# Designing a minibinder against flavodoxin

The target is flavodoxin from *Buchnera aphidicola*.

Target sequence: MNKIGIFYGSDTGNTEKSAYLICEKLKIKKNCVFDISQNSVKKIRNYDILFFGVSTWYYGELQTDWEEWLLLLKKISFKNKIIALFGCGDQEDYSEYFCDSLGILYNFFSKKKVNFVGKWPIKKYHFEASKALLHNSYFCGLPLDFDRQPELTKIRISLWVSQVLTEIQKLKILFQK

Starting binder: QKYKLEDYSGAKTVAEYKKVVKDLKRKVEEAHASGSEALANLMEILAIMKERFAAKIEEVANQ

Predicted complex (target, then binder):
Amino acid sequence: MNKIGIFYGSDTGNTEKSAYLICEKLKIKKNCVFDISQNSVKKIRNYDILFFGVSTWYYGELQTDWEEWLLLLKKISFKNKIIALFGCGDQEDYSEYFCDSLGILYNFFSKKKVNFVGKWPIKKYHFEASKALLHNSYFCGLPLDFDRQPELTKIRISLWVSQVLTEIQKLKILFQK
Amino acid sequence: QKYKLEDYSGAKTVAEYKKVVKDLKRKVEEAHASGSEALANLMEILAIMKERFAAKIEEVANQ
């Protein structure tokens, strides 16, 4: 019932690194971390709480493995799944497209009756535009920038994981009532 | 300059298209980092191959 799986698509390895840092902070086994390029979409069915990691490629483009996965996931139900999004981007070189892939995933899963957790404030990010914005004040998930703010990556992950776990617990209380 | 669309047009399966798209993305990154004049040419080929990749995924999904 409360099984956590981490699924990531990574081109340069930073999203993969993020997935394992999140795994460590969650204190779950590494065998619950999946590279989507090496795994069937059916693996998702085994988990109640889904952490999805996605990098953004040049000019706001979705990471290549996720392009395939979203087409395959169109017909799969995610009703009542809990989803947390994280992903890597470059806020300076691609400031008009910062972590757009988070927004792409958010929009896709918004149509699936899921419960999102892990929105994150825009404070301390410096960007022009992003598809990941919910209300000009929050991202729909955790943006990470290994190139421009590498010193913030671990503390962002630590604080975000703690927040997400609290949000998940609140959802469990609501579902029990 | 040296990159031609026909050199990438042999893909037939979803997996083959994905490999081509990933290879082209890597070449784009290398051309950008080196200031190569091939950058615009590679990006044009990549855009076409991404369209073919998506079309192939949809074709397989509808079978």
């Amino acid at each position: 019932m409360n099984k956590i799986g981490i699924f990531y698509g990574s081109d340069t390895g930073n999203t993969e690194k993020s997935a394992y840092l999140i795994c460590e902070k969650l204190k779950i086994k590494k065998n619950c971390v999946f590279d989507i390029s090496q795994n069937s979409v059916k693996k998702i069915r085994n988990y109640d709480i889904l952490f999805f990691g996605v990098s953004t490629w040049y000019y706001g483009e979705l990471q290549t493995d996720w392009e395939e996965w979203l087409l395959l996931l169109k017909k799969i139900s995610f009703k009542n799944k809990i989803i947390a999004l994280f992903g890597c981007g470059d806020q300076e070189d691609y400031s008009e497209y910062f972590c757009d892939s988070l927004g792409i995933l958010y929009n896709f899963f918004s149509k699936k009756k899921v419960n999102f957790v892990g929105k994150w404030p825009i404070k301390k990010y410096h960007f022009e535009a992003s598809k990941a914005l919910l209300h000009n004040s929050y991202f729909c998930g955790l943006p990470l920038d290994f190139d421009r703010q590498p010193e913030l990556t671990k503390i962002r992950i630590s604080l975000w994981v703690s927040q997400v776990l609290t949000e998940i617990q609140k959802l469990k209380i609501l579902f029990q009532k | 300059q040296k990159y031609k669309l026909e050199d990438y047009s042999g893909a037939k399966t979803v997996a083959e298209y994905k490999k081509v798209v990933k290879d082209l993305k890597r070449k784009v990154e290398e051309a950008h980092a080196s200031g190569s004049e091939a950058l615009a040419n590679l990006m044009e080929i990549l855009a076409i191959m991404k369209e073919r990749f998506a079309a192939k995924i949809e074709e397989v999904a509808n079978q």

All structures here are computed, so every effect on binding is a prediction rather than a measurement.

## Helix 1 and the target's Trp57

Problem: What do E29L in the binder's helix 1 and A54Y in its helix 2 do to the starting design?

Solution: Predicted affinity increases, and this mutant becomes the working design. Glu29 hydrogen-bonds to target Trp57 and touches Tyr58, whereas Leu29 lays a nonpolar side chain against Trp57. Ala54 has no steady partner, but the larger Tyr54 reaches target Leu71 and hydrogen-bonds to Glu67. Either substitution could explain the gain.

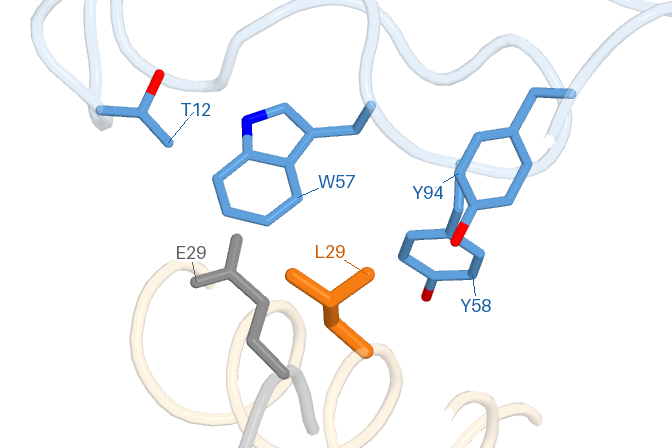
E29L near target Trp57 and Tyr58, with the old side chain gray, the new one orange and target residues blue. Dashes in these pictures mark polar contacts in a single prediction; the text follows the consensus of the predictions, so the two can differ.

Problem: How does the working design respond to K25R in helix 1 with E58S in helix 2?

Solution: It is predicted to bind far more weakly. Lys25 touches target Trp57, hydrogen-bonds to Thr64 and the Leu62 backbone, and pairs with Glu67. Arg25 keeps all this and adds a salt bridge to Glu61. However, Ser58 loses the salt bridge to target Lys74, and binder Lys50 loses one to Glu67, so the cost may lie away from the arginine.

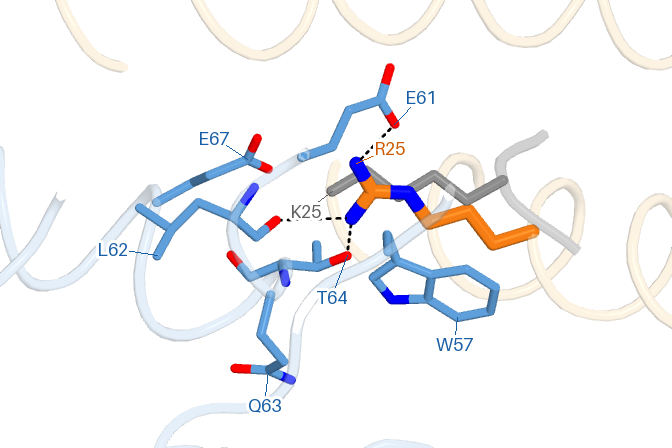
K25R among target Trp57, Glu61, Leu62, Thr64 and Glu67.

Problem: What about K25H, paired with I57K in helix 2?

Solution: Predicted affinity decreases sharply, and no reliable bound arrangement emerges. Histidine is shorter than lysine and mostly neutral, while Lys57 puts a charge where isoleucine meets target Leu71 and Leu72. Both are plausible causes.

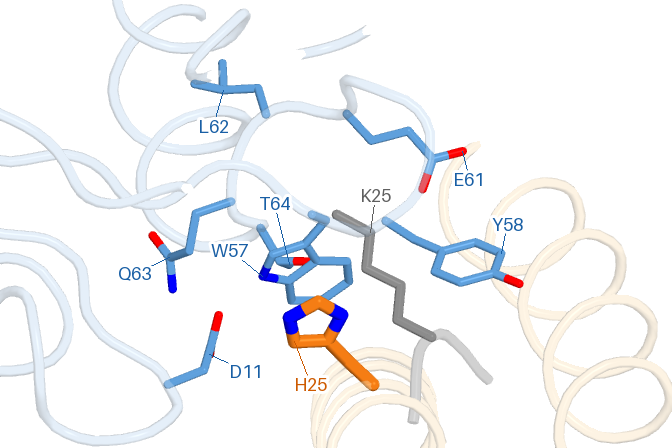
K25H with target Trp57, Leu62 and Thr64.

Problem: What happens with K25N and L29F, a turn apart on helix 1?

Solution: The pair is predicted to diminish binding greatly. Asn25 hydrogen-bonds to target Tyr58 and Thr64 but gives up lysine's links to Trp57, Leu62 and Glu67. Phe29 touches both Trp57 and Tyr58 on the target, apparently without making up for the lost reach and charge.

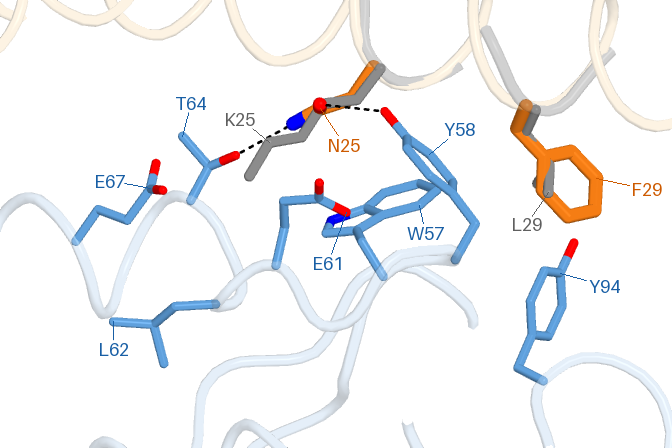
K25N and L29F beside target Trp57, Tyr58 and Thr64.

Problem: How does K25A fare alongside F53Y in helix 2?

Solution: This mutant is predicted to bind much more weakly, and its placement is uncertain. Alanine cannot make lysine's polar contacts, and Tyr53 adds a hydroxyl to a ring that normally rests on target Thr64. Losing Lys25 is a common thread, although it never changes alone.

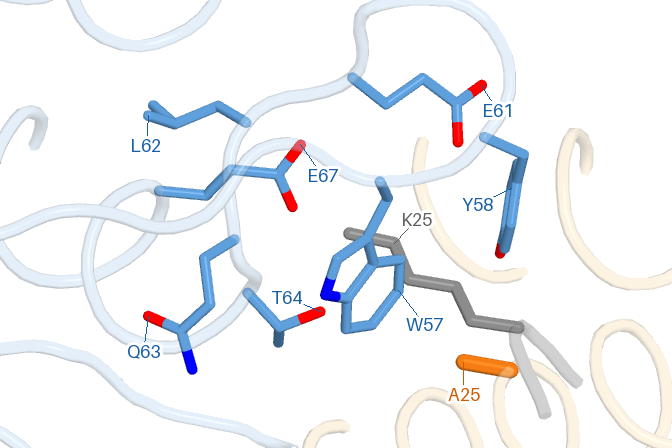
K25A with target Trp57, Leu62, Thr64 and Glu67.

## Along the target helix from Thr64 to Leu72

Problem: What follows from S9D in a binder loop and I57V in helix 2?

Solution: They are predicted to boost binding, and both join the working design. Val57 keeps isoleucine's contacts with target Glu68, Leu71 and Leu72, while position 9 has no steady partner either way. Binder Phe53 now reaches target Glu68, and binder Leu29 reaches Tyr94. The smaller valine may let the helices settle differently, but Asp9 could also contribute.

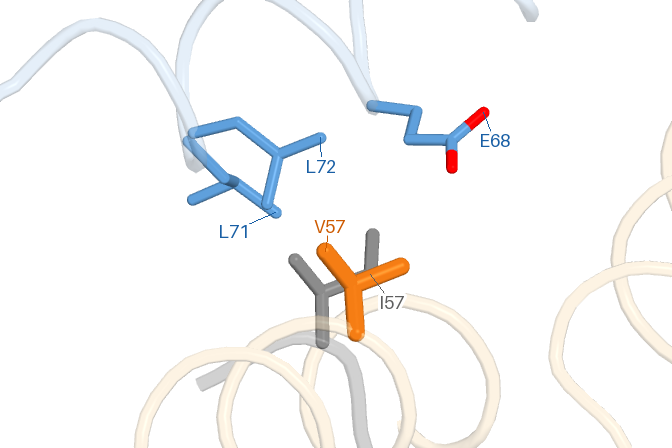
I57V facing target Glu68, Leu71 and Leu72.

Problem: What if Y54A and V57I restore the starting residues of helix 2?

Solution: Predicted affinity decreases. Ala54 loses the hydrogen bond to target Glu67 and only grazes Leu71. Ile57 has the same partners as valine, but the contacts just gained by binder Leu29 and Phe53 disappear. Either reversal may matter.

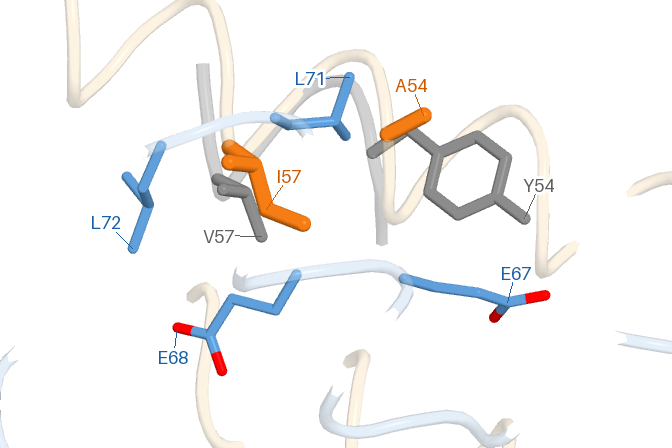
V57I and Y54A near target Glu67, Glu68, Leu71 and Leu72.

Problem: How do the hydrophobic substitutions M43L and F53I in helix 2 play out?

Solution: Predicted affinity drops steeply, leaving no dependable model of the complex. In the working design, Met43 lies against target Tyr59, and Phe53 spans target Thor64 and Glu68. The branched replacements may fit these surfaces poorly despite being nonpolar.

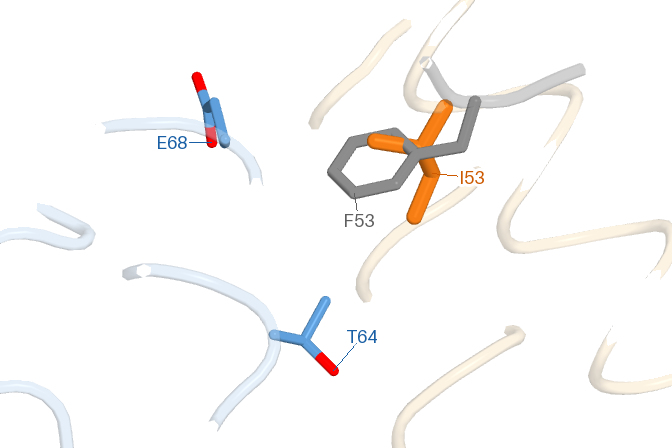
F53I with target Thor64 and Glu68.

Problem: What is the effect of V21Q and K22R in helix 1?

Solution: The mutant is predicted to bind far more weakly. Gln21 touches target Thor64, as valine does. Arg22 keeps the salt bridge to target Asp65 but loses Asp11 and Thor64, and binder Lys25 parts from Glu67. The larger side chains may disturb the fit around Thor64.

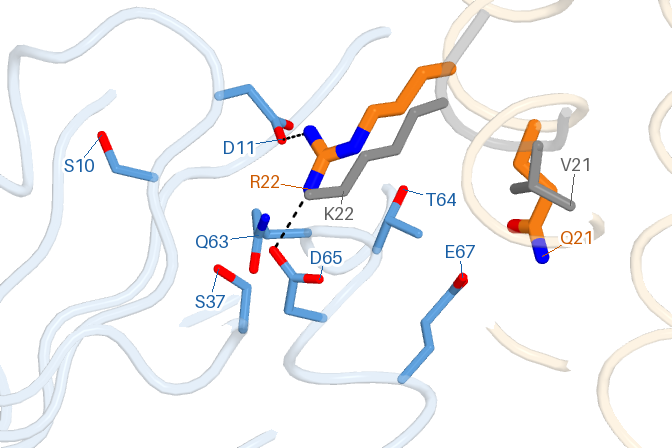
K22R and V21Q near target Asp11, Thor64 and Asp65.

Problem: And K22M in helix 1 with L39D in helix 2?

Solution: These substitutions are predicted to diminish binding. Met22 still touches target Thor64 but cannot form lysine's salt bridges to Asp11 and Asp65. Asp39 gives up only a faint contact with target Tyr59, which makes the missing positive charge the likelier cause.

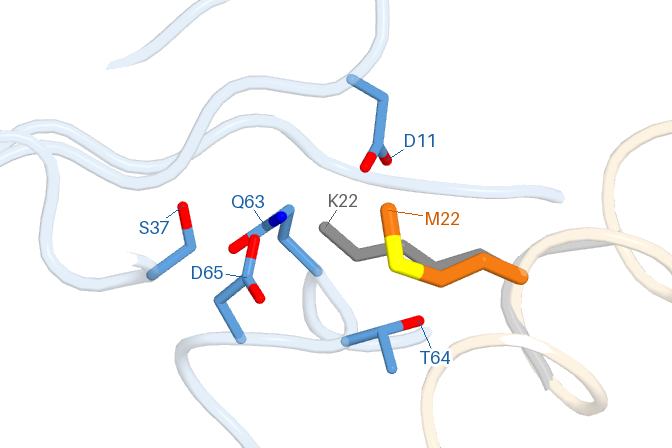
K22M near target Asp11, Thor64 and Asp65.

Problem: What do E58L and A61K do at the end of helix 2?

Solution: Predicted affinity is essentially unchanged, so neither is kept. Leu58, like the glutamate, only brushes target Leu71. Lys61 reaches further than alanine, meeting target Leu72 and hydrogen-bonding to the Leu71 backbone. Packing lost by binder Lys18 and Val28 may offset those gains.

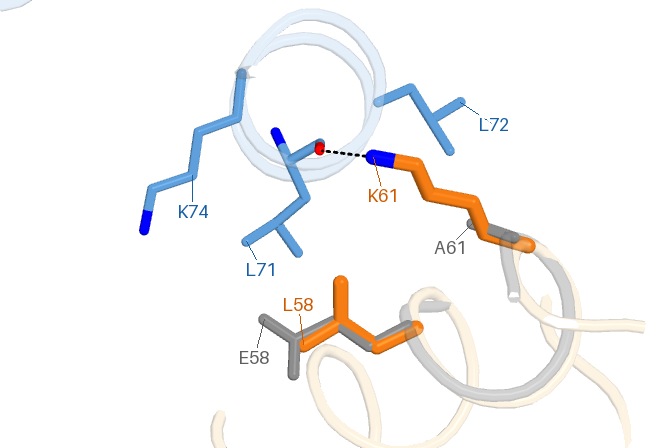
A61K and E58L beside target Leu71, Leu72 and Lys74.

Problem: Where do K18S in helix 1 and Y54E in helix 2 lead?

Solution: Predicted affinity decreases greatly, and the binder finds no convincing position. Serine cannot replace Lys18's salt bridges to target Asp65 and Glu68, and Glu54 would put an acid beside target Glu67. Both probably worsen the charge match with this acidic helix.

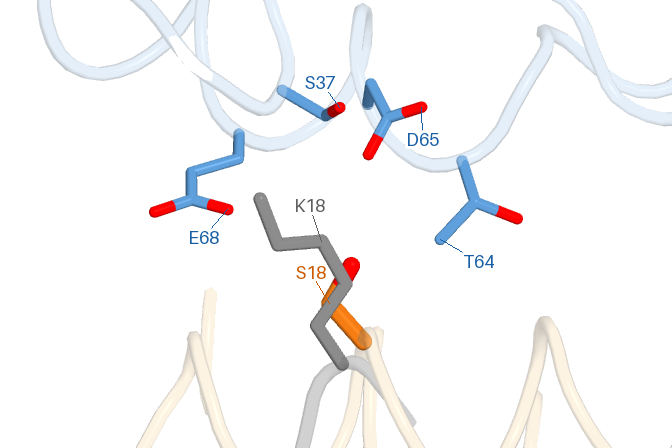
K18S with target Thor64, Asp65 and Glu68.

Problem: What comes of H32V in helix 1 and E58W in helix 2?

Solution: Predicted binding holds about level, and the working design stands. His32 hydrogen-bonds to target Tyr59 and touches Tyr94, whereas Val32 simply leans on Tyr59. Trp58 finds target Lys75. These outer positions seem able to trade one contact for another.

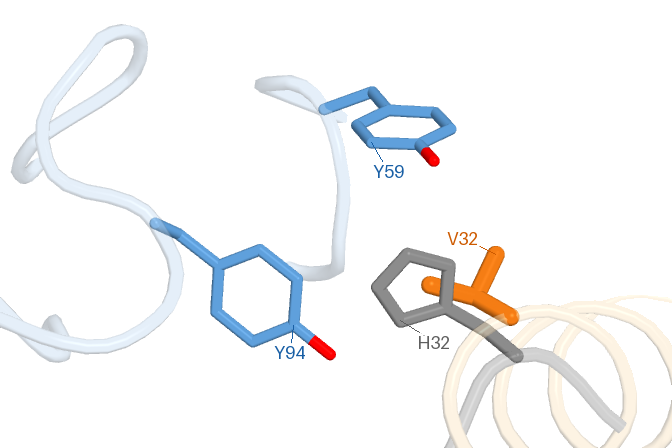
H32V beside target Tyr59 and Tyr94.

Problem: How does helix 2 respond to F53H with E58M?

Solution: The mutant is predicted to bind much more weakly. His53 hydrogen-bonds to target Glu68 but loses phenylalanine's packing against Thor64 and Glu68, while Met58 makes firmer contact with target Leu71. A hydrogen bond may be poor compensation for a well-seated nonpolar ring.

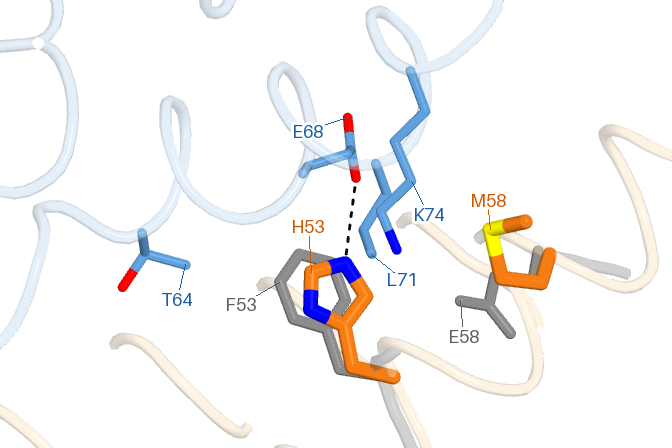
F53H and E58M along target Thor64, Glu68, Leu71 and Lys74.

Problem: What happens when Y54A is combined with E58L?

Solution: Predicted affinity stays about the same, and the pair is not adopted. Ala54 again loses the bond to target Glu67 and most contact with Leu71, but Leu58 now settles against Leu71. It may cover for the missing ring, suggesting that the need for Tyr54 depends on its neighbours.

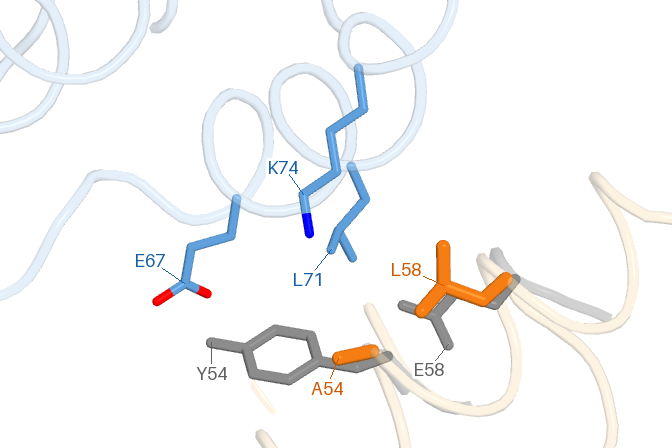
Y54A and E58L near target Glu67, Leu71 and Lys74.

Problem: What about F53S and V57E, a turn apart on helix 2?

Solution: They are predicted to diminish binding severely, with no trustworthy bound structure. Serine removes the ring that covers target Thor64 and Glu68. Glu57 would face target Leu71, Leu72 and the like-charged Glu68, probably an unfavorable setting for an acid.

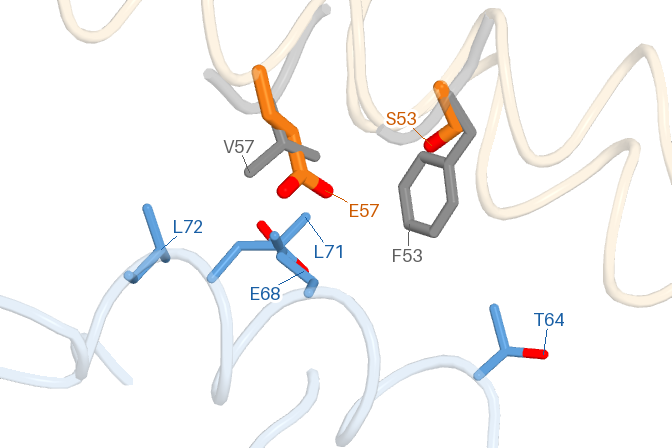
V57E and F53S laid onto the earlier design's pose, with target Thor64, Glu68, Leu71 and Leu72.

## Around the target's Tyr58 and Tyr59 loop

Problem: What do Y17Q in helix 1 and M43E in helix 2 change?

Solution: The mutant is predicted to bind more tightly and becomes the working design. Glu43 exchanges methionine's contact with target Tyr59 for a hydrogen bond to Tyr58. Binder Leu29 and His32 also gain contact with Tyr58, and binder Val28 with Trp57. Position 17 has no steady target partner before or after, so Glu43 is the more visible explanation, though its effect is not isolated.

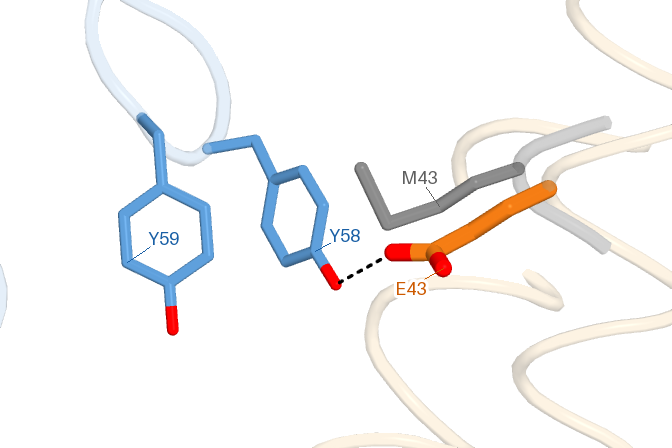
M43E beside target Tyr58 and Tyr59.

Problem: How do L29Y in helix 1 and K50N in helix 2 fare?

Solution: Predicted affinity falls sharply. Tyr29 leaves target Trp57 and Tyr58 for Thr12 and a hydrogen bond to Asp147, while Asn50 reduces the salt bridge with target Glu61 to a hydrogen bond. The binder shifts, and its Lys25 loses target Leu62 and Glu67. The new contacts seem to come at the expense of central ones.

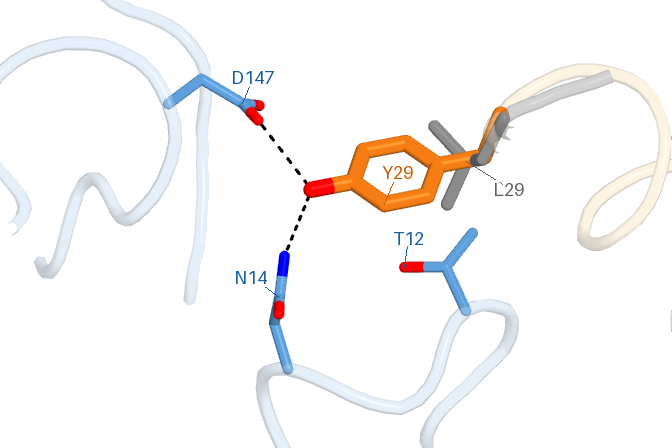
L29Y near target Thr12, Asn14 and Asp147, with the old binder laid onto the new pose.

Problem: What results from E43M and Y54H in helix 2?

Solution: Predicted affinity decreases. Met43 returns to target Tyr59 and gives up the hydrogen bond to Tyr58, while His54 preserves tyrosine's contacts with target Glu67 and Leu71. This supports a role for Glu43, although the smaller ring at 54 could also carry a cost.

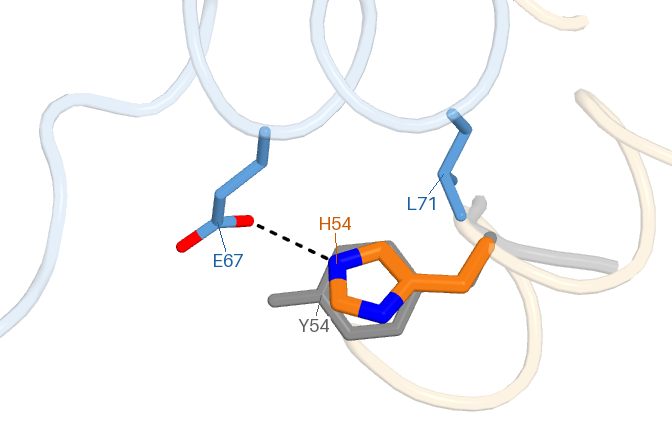
Y54H beside target Glu67 and Leu71.

## What this flavodoxin surface wants

The best design carries S9D, Y17Q, E29L, M43E, A54Y and I57V, and is predicted to bind far more tightly than the start, with a confidently modelled interface.

Final binder: QKYKLEDYDGAKTVAEQKKVVKDLKRKVLEAHASGSEALANLEEILAIMKERFYAKVEEVANQ

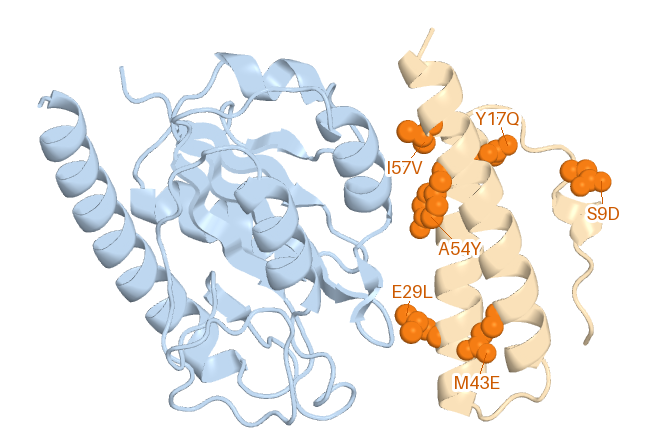
The final complex, with the target pale blue, the binder pale orange and side chains that differ from the start as orange spheres.

The predictions favor lysines facing the target's acids: binder Lys18 with Asp65 and Glu68, Lys22 with Asp65, Lys25 with Glu67, and Lys50 with Glu61. Lys25 also ties together target Trp57, Leu62 and Thor64. Every mutant that replaces one of these lysines has lower predicted affinity, even with arginine, though each carries a second substitution.

Along the target helix, the models favor phenylalanine at binder position 53, over Thor64 and Glu68, and a compact nonpolar residue at 57, against Leu71 and Leu72. Binder Tyr54 adds packing and a hydrogen bond, although alanine is tolerated there alongside Leu58. At target Trp57 and Tyr58, they favor modest hydrophobic side chains at binder positions 28 and 29, with a hydrogen-bonding glutamate at 43. Binder positions 32, 58 and 61 appear more permissive.

The predictions argue against removing the interface lysines, replacing Phe53, putting a charge at 57 or an acid at 54, and enlarging Leu29 to an aromatic ring. An added contact seems to be worth little if it displaces the ones at the centre of the interface.